Designing a minibinder against a helical face of a cyanobacterial WD-repeat protein

The target is a WD-repeat protein from Cyanobacteriota, and the sequence used may be only one of its domains.

Target sequence: MIDLYSSDETDHPHSLSLKRLDRAISMSQGQFCLILACCNSVSMRSQLVKQLAINLSGEIYQLSLQPSVKTLYTTVQQTLQNKQPNALMILGLESVISIEQLLTATNFVRDDFRKDFAFPVILWVNDEIMQKLVRLAPDFKNWAASTIRFQMINEPVKTPDLAYQLI

The binder is an 82-residue minibinder made of helices.

Starting design: NLFNFTPEEARKLFEEGAEALEEAAEDPKVRRIAKEVKRELKKSGKVDLEYILIMKKALDASPIDKEEPRRGVETLAGLVRN

Folding the sequences together gives this model.
Amino acid sequence: MIDLYSSDETDHPHSLSLKRLDRAISMSQGQFCLILACCNSVSMRSQLVKQLAINLSGEIYQLSLQPSVKTLYTTVQQTLQNKQPNALMILGLESVISIEQLLTATNFVRDDFRKDFAFPVILWVNDEIMQKLVRLAPDFKNWAASTIRFQMINEPVKTPDLAYQLI
Amino acid sequence: NLFNFTPEEARKLFEEGAEALEEAAEDPKVRRIAKEVKRELKKSGKVDLEYILIMKKALDASPIDKEEPRRGVETLAGLVRN
Repeated sequence: MIDLYSSDETDHPHSLSLKRLDRAISMSQGQFCLILACCNSVSMRSQLVKQLAINLSGEIYQLSLQPSVKTLYTTVQQTLQNKQPNALMILGLESVISIEQLLTATNFVRDDFRKDFAFPVILWVNDEIMQKLVRLAPDFKNWAASTIRFQMINEPVKTPDLAYQLI
Repeated sequence: NLFNFTPEEARKLFEEGAEALEEAAEDPKVRRIAKEVKRELKKSGKVDLEYILIMKKALDASPIDKEEPRRGVETLAGLVRN
């Protein structure tokens, strides 16, 4: 198993971002806190979620959205009912057929998330979903306490032009 | 918690509220949601809790003076939450 929290020579490129997400979840226990986790790879996301679940204490509920879902608040409320997990991870927004309808509705009921869910909610997004979130649910997105990006190995990197020259 | 409407009566009043919002709400996103609510009611006869909440918020903020649709929405919200 790769230690995603390590920074040695075999360091996973996401170790710092994973520590930031872990800290954000831990520091927001017992209160509503929206956290955006951006990852463009479903397989990488699965690895990250698994590692977080191992390292975090308490119950981490994973909600994978079915493509036919149209309303996010209702889906969460009906899934959890009266349960109050230590954190909720929402996955699969990229597979939702009626995603624009879902995000539009979510923006209108954003206060109901804060009223009813006393735990951090991690919304896993990719770049396309993030763009739609900004456009269709700007008020909900603006409640995000943090946005944490997990960059794929084969994505463009934010490195200095001369980095390869000196290594 | 004294609801005087049957589920069918509450549905009809909720539909009338959605129709009023589609026609008169200032926010085009509210009008589009109201149209979708009408479509879903016709298709399945069911109302998603989130849509009930949105319609209640929209009617509460509206200058539209439609007391019975507001009471219908509140009745549906109570039935769904219970």

The site posed a mixed chemical problem. On the target, F108, V109 and A105 offered a greasy patch, with Y73 adding an aromatic ring. Around them lay polar T71, T74 and Q101, basic K70 and K115, and acidic D112 and D116. A binder therefore had to cover nonpolar surface while giving the nearby charges and hydrogen-bonding groups suitable partners. The starting design approached mainly with its helices 2 and 3 and the loop between them. The poses and the effects on binding described here are a structure prediction model's reasonable guesses, not laboratory measurements.

Mutant 1. The substitution was E50Y, near the start of binder helix 3. E50 lay against target T71, Y73, A105 and V109. Its side chain hydrogen-bonded to the target backbone at L72, Y73, T74 and T106, and its own backbone hydrogen-bonded to T74. By the model, the mutant was far less likely to bind than the starting design, which remained the best design so far. No reliable placement emerged for Y50, so its new contacts are unknown. Tyrosine is bulkier and lacks glutamate's negative charge, which probably made it a poor replacement.

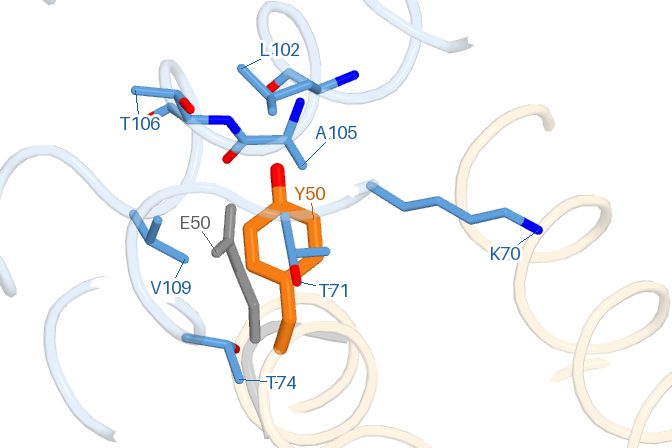
Close-up of E50Y laid onto the earlier design's pose, with the old side chain gray, the new one orange and target residues including T71, T74, A105 and V109 blue. Each close-up shows one of several predicted models, with close polar atoms joined by dashes; some don't hold up in repeat predictions, and the text doesn't count them.

Mutant 2. Two substitutions were made together, I33K and E50D. Binder I33, in helix 2, rested on target F108; E50 held the contacts described above. The mutant ranked far lower than the best design so far and was set aside. Neither new side chain could be placed with confidence. Lysine put a charge where a nonpolar side chain had met an aromatic ring, a likely penalty, but the pair does not show how much each substitution cost.

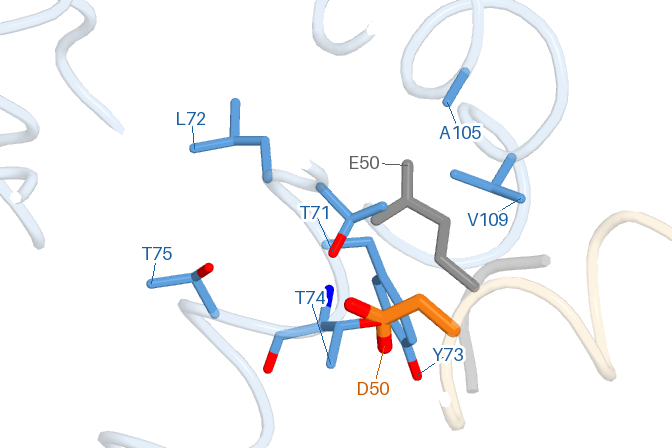
Close-up of E50D laid onto the earlier design's pose, with target residues including T71, Y73, T74 and V109.

Mutant 3. I33A tested the helix 2 position alone. The isoleucine it replaced had covered part of target F108. The modelled interaction became much weaker, and the starting design stayed in front. The model gave no dependable position for A33. Alanine is nonpolar but much smaller, so it probably left F108 less well covered.

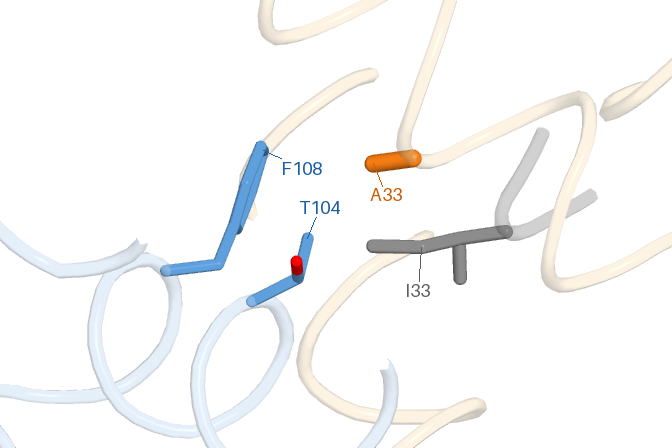
Close-up of I33A, with target residues T104 and F108.

Mutant 4. K29E was combined with E50D. Binder K29, in helix 2, lay along target T104 and F108, while E50 bridged the T71 to T74 stretch and the A105 to V109 side. This mutant, too, was far less likely to bind, by the model, and was not carried forward. The poses of E29 and D50 were both uncertain. K29E reversed a charge and E50D shortened an acid; either may have hurt, and the result does not separate them.

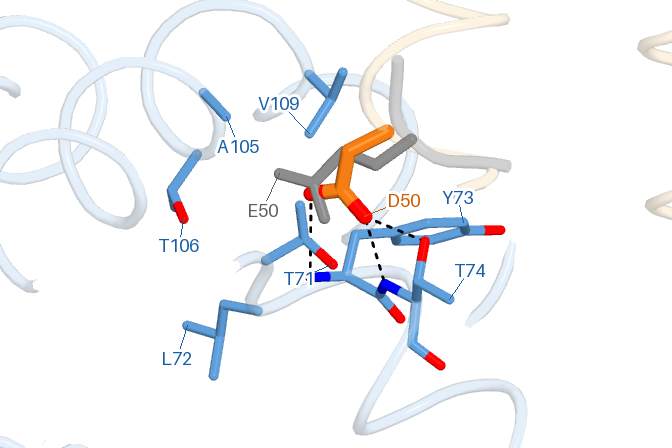
Close-up of E50D, with target residues including T71, Y73, T74, A105 and V109.

Mutant 5. K57L changed a helix 3 lysine that played two parts: it lay against target V109 and formed a salt bridge with D112. The mutant ranked far lower, leaving the starting design as the best so far. L57 had no well-defined pose. Leucine could still offer nonpolar surface, but not a positive charge for D112, and that loss probably mattered.

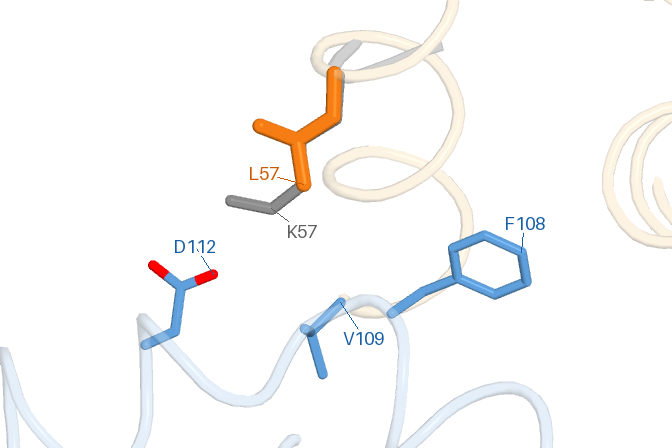
Close-up of K57L, with target residues F108, V109 and D112.

Mutant 6. E50A cut the helix 3 glutamate back to a methyl group, at the position that had touched T71, Y73, A105 and V109 and hydrogen-bonded to the target backbone. The modelled interaction was much weaker than that of the best design so far, so the substitution was dropped. The new contacts could not be read with confidence. Alanine's side chain cannot form hydrogen bonds, which likely explains at least part of the drop.

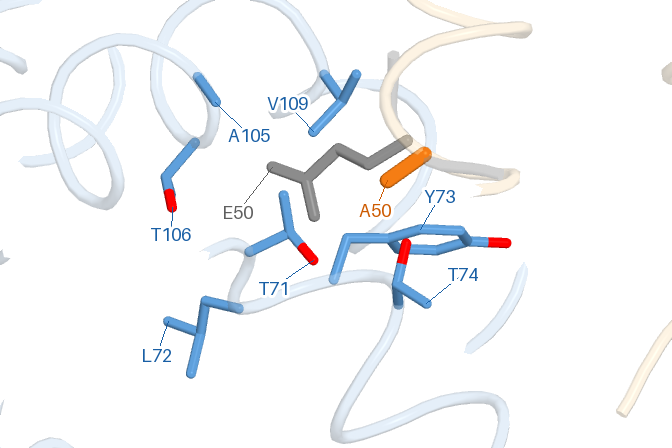
Close-up of E50A laid onto the earlier design's pose, with target residues including T71, Y73, T74, A105 and V109.

Mutant 7. P69F replaced a proline in helix 4 that had no steady contact with the target. The mutant ranked higher than the starting design and became the best design so far, so P69F was carried forward. F69 made no steady contact with the target either. The interface contacts therefore do not explain the gain.

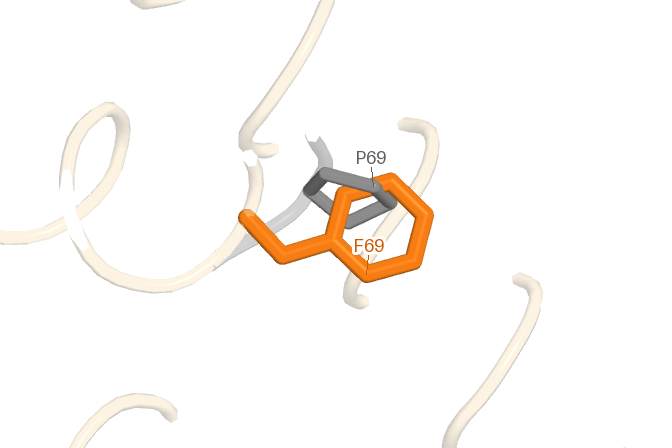
Close-up of P69F, with no target residue close enough to be drawn.

Mutant 8. On the P69F background, K29M and E50M were introduced together. K29 still lay against target T104 and F108, and E50 kept its hydrogen bonds to the target backbone. The model now judged binding far less likely, and the P69F design kept its place. Neither methionine settled into a confident pose. Both substitutions removed a charge, and methionine is a weak substitute for glutamate's hydrogen bonding, but their separate effects remain unknown.

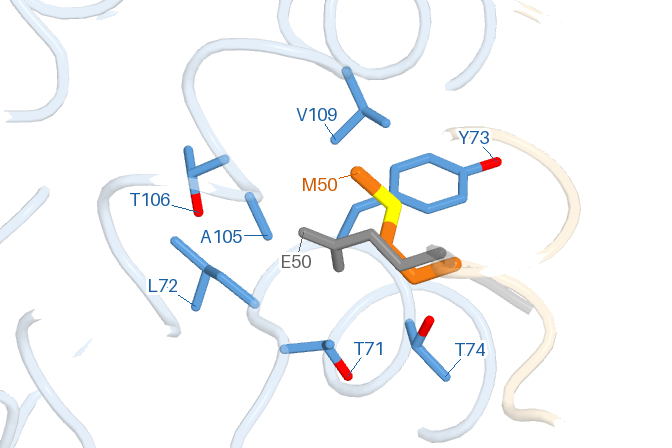
Close-up of E50M laid onto the earlier design's pose, with target residues including T71, Y73, T74, A105 and V109.

Mutant 9. E36P in helix 2 was paired with R81Y in helix 4. E36 made only slight contact with target K70 and Q101, and R81 only grazed Y73 and D116. The mutant ranked far lower than the P69F design, which was retained. No trustworthy contacts were available for P36 or Y81. Proline is generally disruptive within a helix, and R81Y removed a positive charge near D116; either could have contributed.

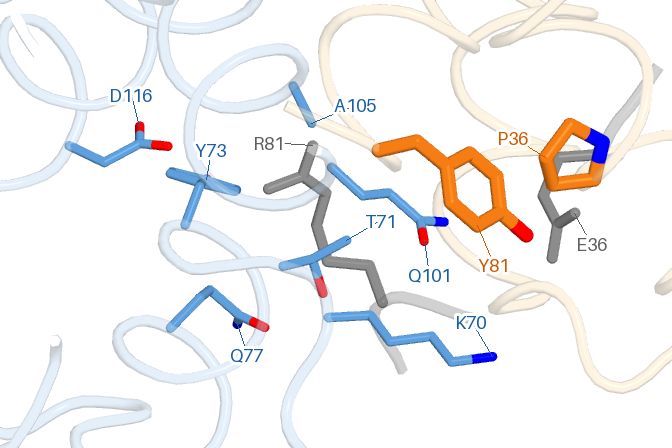
Close-up of R81Y and E36P laid onto the earlier design's pose, with target residues including K70, Y73, Q101 and D116.

Mutant 10. F14Y in helix 1 and G78E in helix 4 were added together to the P69F design. Neither F14 nor G78 had a steady contact with the target. The mutant ranked far higher, and both substitutions were carried forward alongside P69F. Y14 and E78 still did not touch the target steadily, but elsewhere binder L49 now lay against Y73 and Q77, and L53 reached D112. The added contacts may have helped; how the two substitutions led to them, and which mattered more, is unresolved.

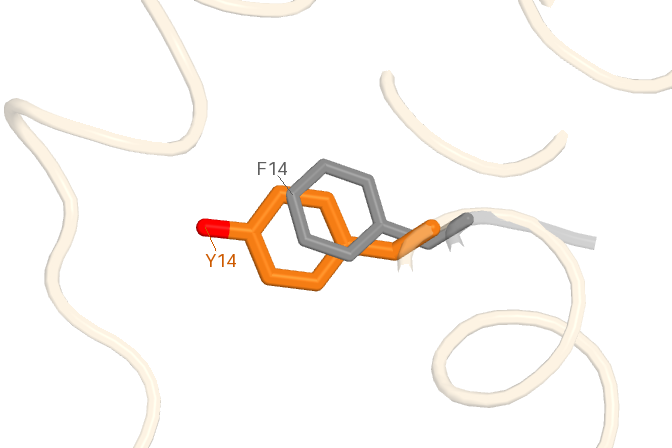
Close-up of F14Y, with no target residue close enough to be drawn.

Mutant 11. E50N and I54P both fell in helix 3. E50 kept its network around target T71 to T74, while I54 lay against A105, F108 and V109. The modelled interaction became much weaker, so the triple-substituted design from mutant 10 remained the best. Confident poses were lacking for N50 and P54. The pair removed a charge and placed a proline within a helix, both plausible causes, with no way to divide the blame.

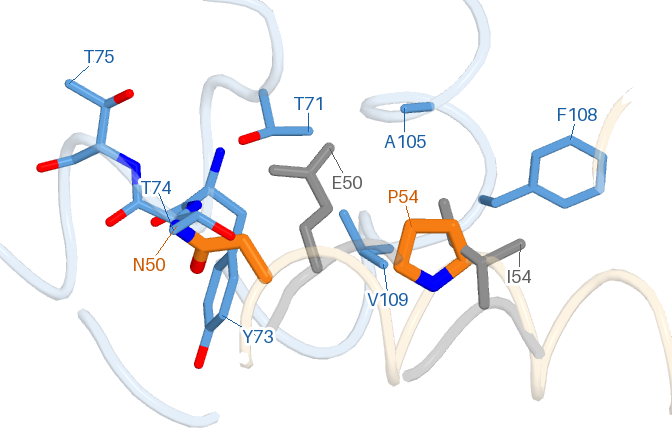
Close-up of E50N and I54P laid onto the earlier design's pose, with target residues including T71, Y73, A105, F108 and V109.

Mutant 12. E50Q kept the side chain's length but replaced its acid with a neutral amide, at the site of those same hydrogen bonds to the target backbone. By the model, the mutant was far less likely to bind than the best design so far, and it was rejected. Here the new contacts were visible. Q50 still touched T71, Y73 and V109 and hydrogen-bonded to the backbone of L72, Y73, T74 and A105; its own backbone still bonded to T74. Contact with the A105 side chain and the hydrogen bond at T106 were gone, as was K57's contact with F108. These modest changes do not fully explain so large a drop, though the lost negative charge probably contributed.

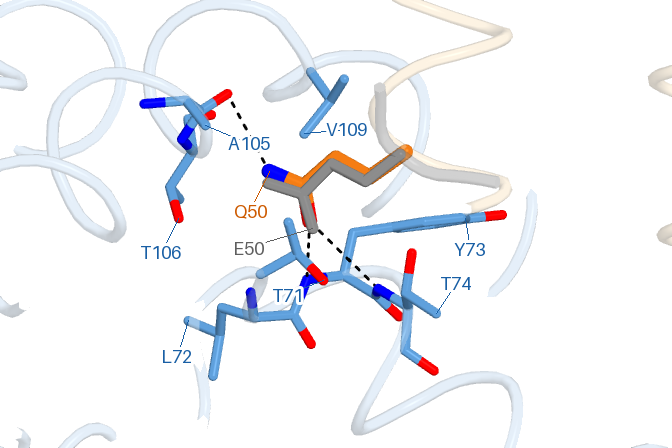
Close-up of E50Q, with target residues including T71, Y73, T74, A105 and T106.

Mutant 13. R32N in helix 2 was joined with R81Q in helix 4. R32 had no steady contact with the target. R81, in the best design so far, hydrogen-bonded to Y73 and formed a salt bridge with D116, despite sitting near the like charge of K115. The mutant ranked far lower and was not kept. N32 still made no steady contact, and Q81 lost those of R81. Glutamine is neutral, so losing the charge pair with D116 is a likely cause, although R32N was not tested separately.

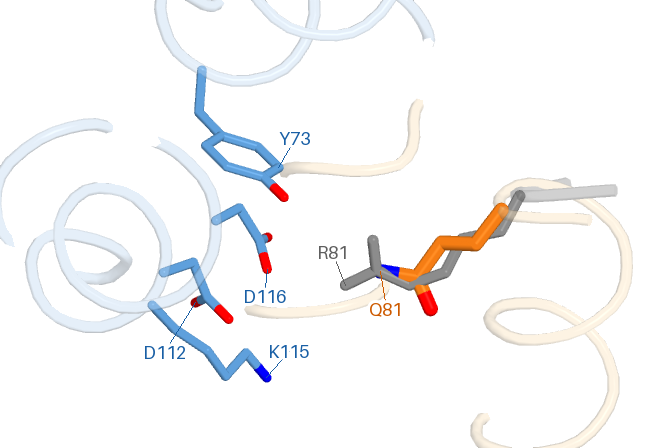
Close-up of R81Q, with target residues Y73, D112, K115 and D116.

Mutant 14. K57W returned to the helix 3 lysine, which now lay against both F108 and V109 while keeping its salt bridge with D112. The modelled interaction again became much weaker, and the best design so far was unchanged. W57 had no secure placement. Tryptophan offers a large aromatic surface but no positive charge, so the likely problem is the one suggested for K57L.

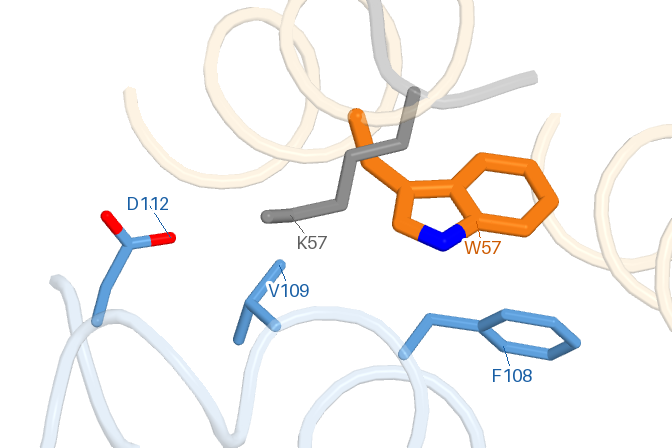
Close-up of K57W, with target residues F108, V109 and D112.

Mutant 15. D48N and E50Y were combined. D48, in the loop before helix 3, touched and hydrogen-bonded to target T71 and T74, beside the network of E50. Binding was far less likely by the model, and neither substitution was carried forward. Both new side chains lacked a confident pose. E50Y had already failed to improve the starting design on its own, so this mutant says little about D48N.

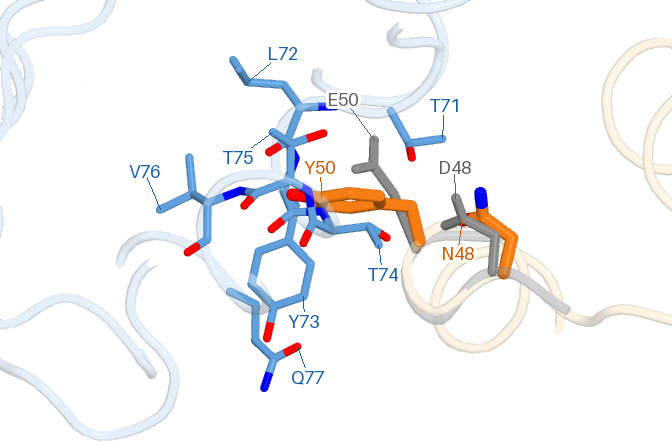
Close-up of E50Y and D48N laid onto the earlier design's pose, with target residues including T71, Y73, T74 and Q77.

Mutant 16. E50R replaced the acid with a longer, basic side chain, where glutamate had contacted T71, Y73, A105 and V109 and bonded to the nearby target backbone. The mutant ranked far lower than the best design so far. R50 could not be placed reliably. Reversing the charge, with target K70 in the neighborhood, was probably unfavorable.

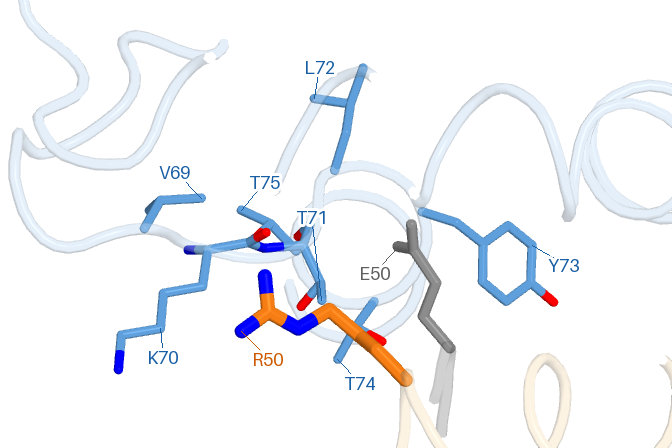
Close-up of E50R laid onto the earlier design's pose, with target residues including K70, T71, Y73 and T74.

Mutant 17. E36A and R81A shortened two charged side chains. E36 now formed a salt bridge with target K70, while R81 paired with D116 and hydrogen-bonded to Y73. The modelled interaction became much weaker, and the substitutions were discarded. The model did not settle on a pose for either alanine. Alanine cannot form a salt bridge, so losing one or both charge pairs is the likely reason, but their shares cannot be separated.

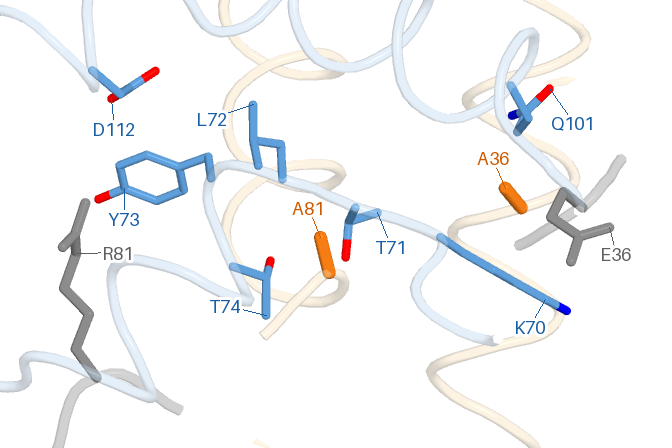
Close-up of R81A and E36A laid onto the earlier design's pose, with target residues including K70, Y73, Q101 and D112.

The best design overall was mutant 10, carrying F14Y, P69F and G78E. It ranked far higher than the starting design, and its predicted interface was confident.

Final design: NLFNFTPEEARKLYEEGAEALEEAAEDPKVRRIAKEVKRELKKSGKVDLEYILIMKKALDASPIDKEEFRRGVETLAELVRN

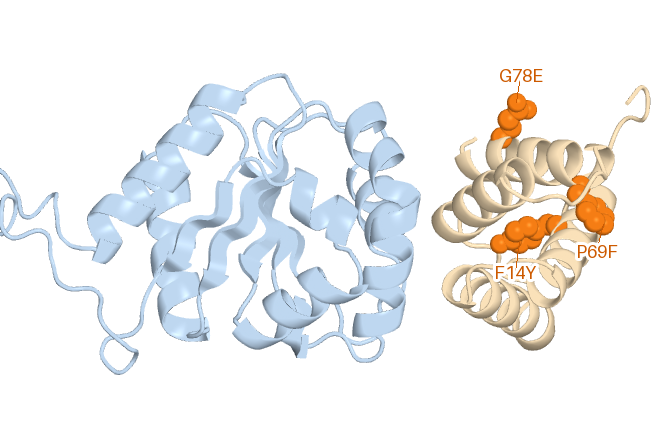
The whole final complex, with the target pale blue, the binder pale orange and the side chains that differ from the start shown as orange spheres.

What this target wants from a binder, as far as the predictions go, is a nonpolar core framed by well-matched charges. The clearest preference was for glutamate at binder position 50, facing T71 to T74 and the A105 to V109 side. Tyrosine, alanine, glutamine and arginine each failed there alone. Aspartate, methionine and asparagine failed only in combinations, so their own effects are less certain. Glutamine's result warns that keeping most contacts may not be enough.

At position 57, the predictions favor lysine, which can lie along F108 and V109 while pairing with D112; neither leucine nor tryptophan replaced it. Position 33 favors a sizeable nonpolar side chain against F108: alanine was much worse alone, and lysine failed alongside E50D. I54 serves the same greasy patch, but its only test, proline, came with E50N.

The evidence is softer at the edges. Acidic E36 opposite K70 and basic R81 opposite D116 look worth keeping, yet every test of them was paired with another substitution. The same doubt applies to K29 beside T104 and F108, and to D48 beside T71 and T74. L49 and L53 gained contacts in the best design but were never varied.

The predictions therefore advise against trading the central acid or the D112-facing lysine for nonpolar bulk, and against trimming I33. They also favor looking beyond the interface: the substitutions that raised the ranking never touched the target steadily themselves, and the contacts only partly suggest why they helped.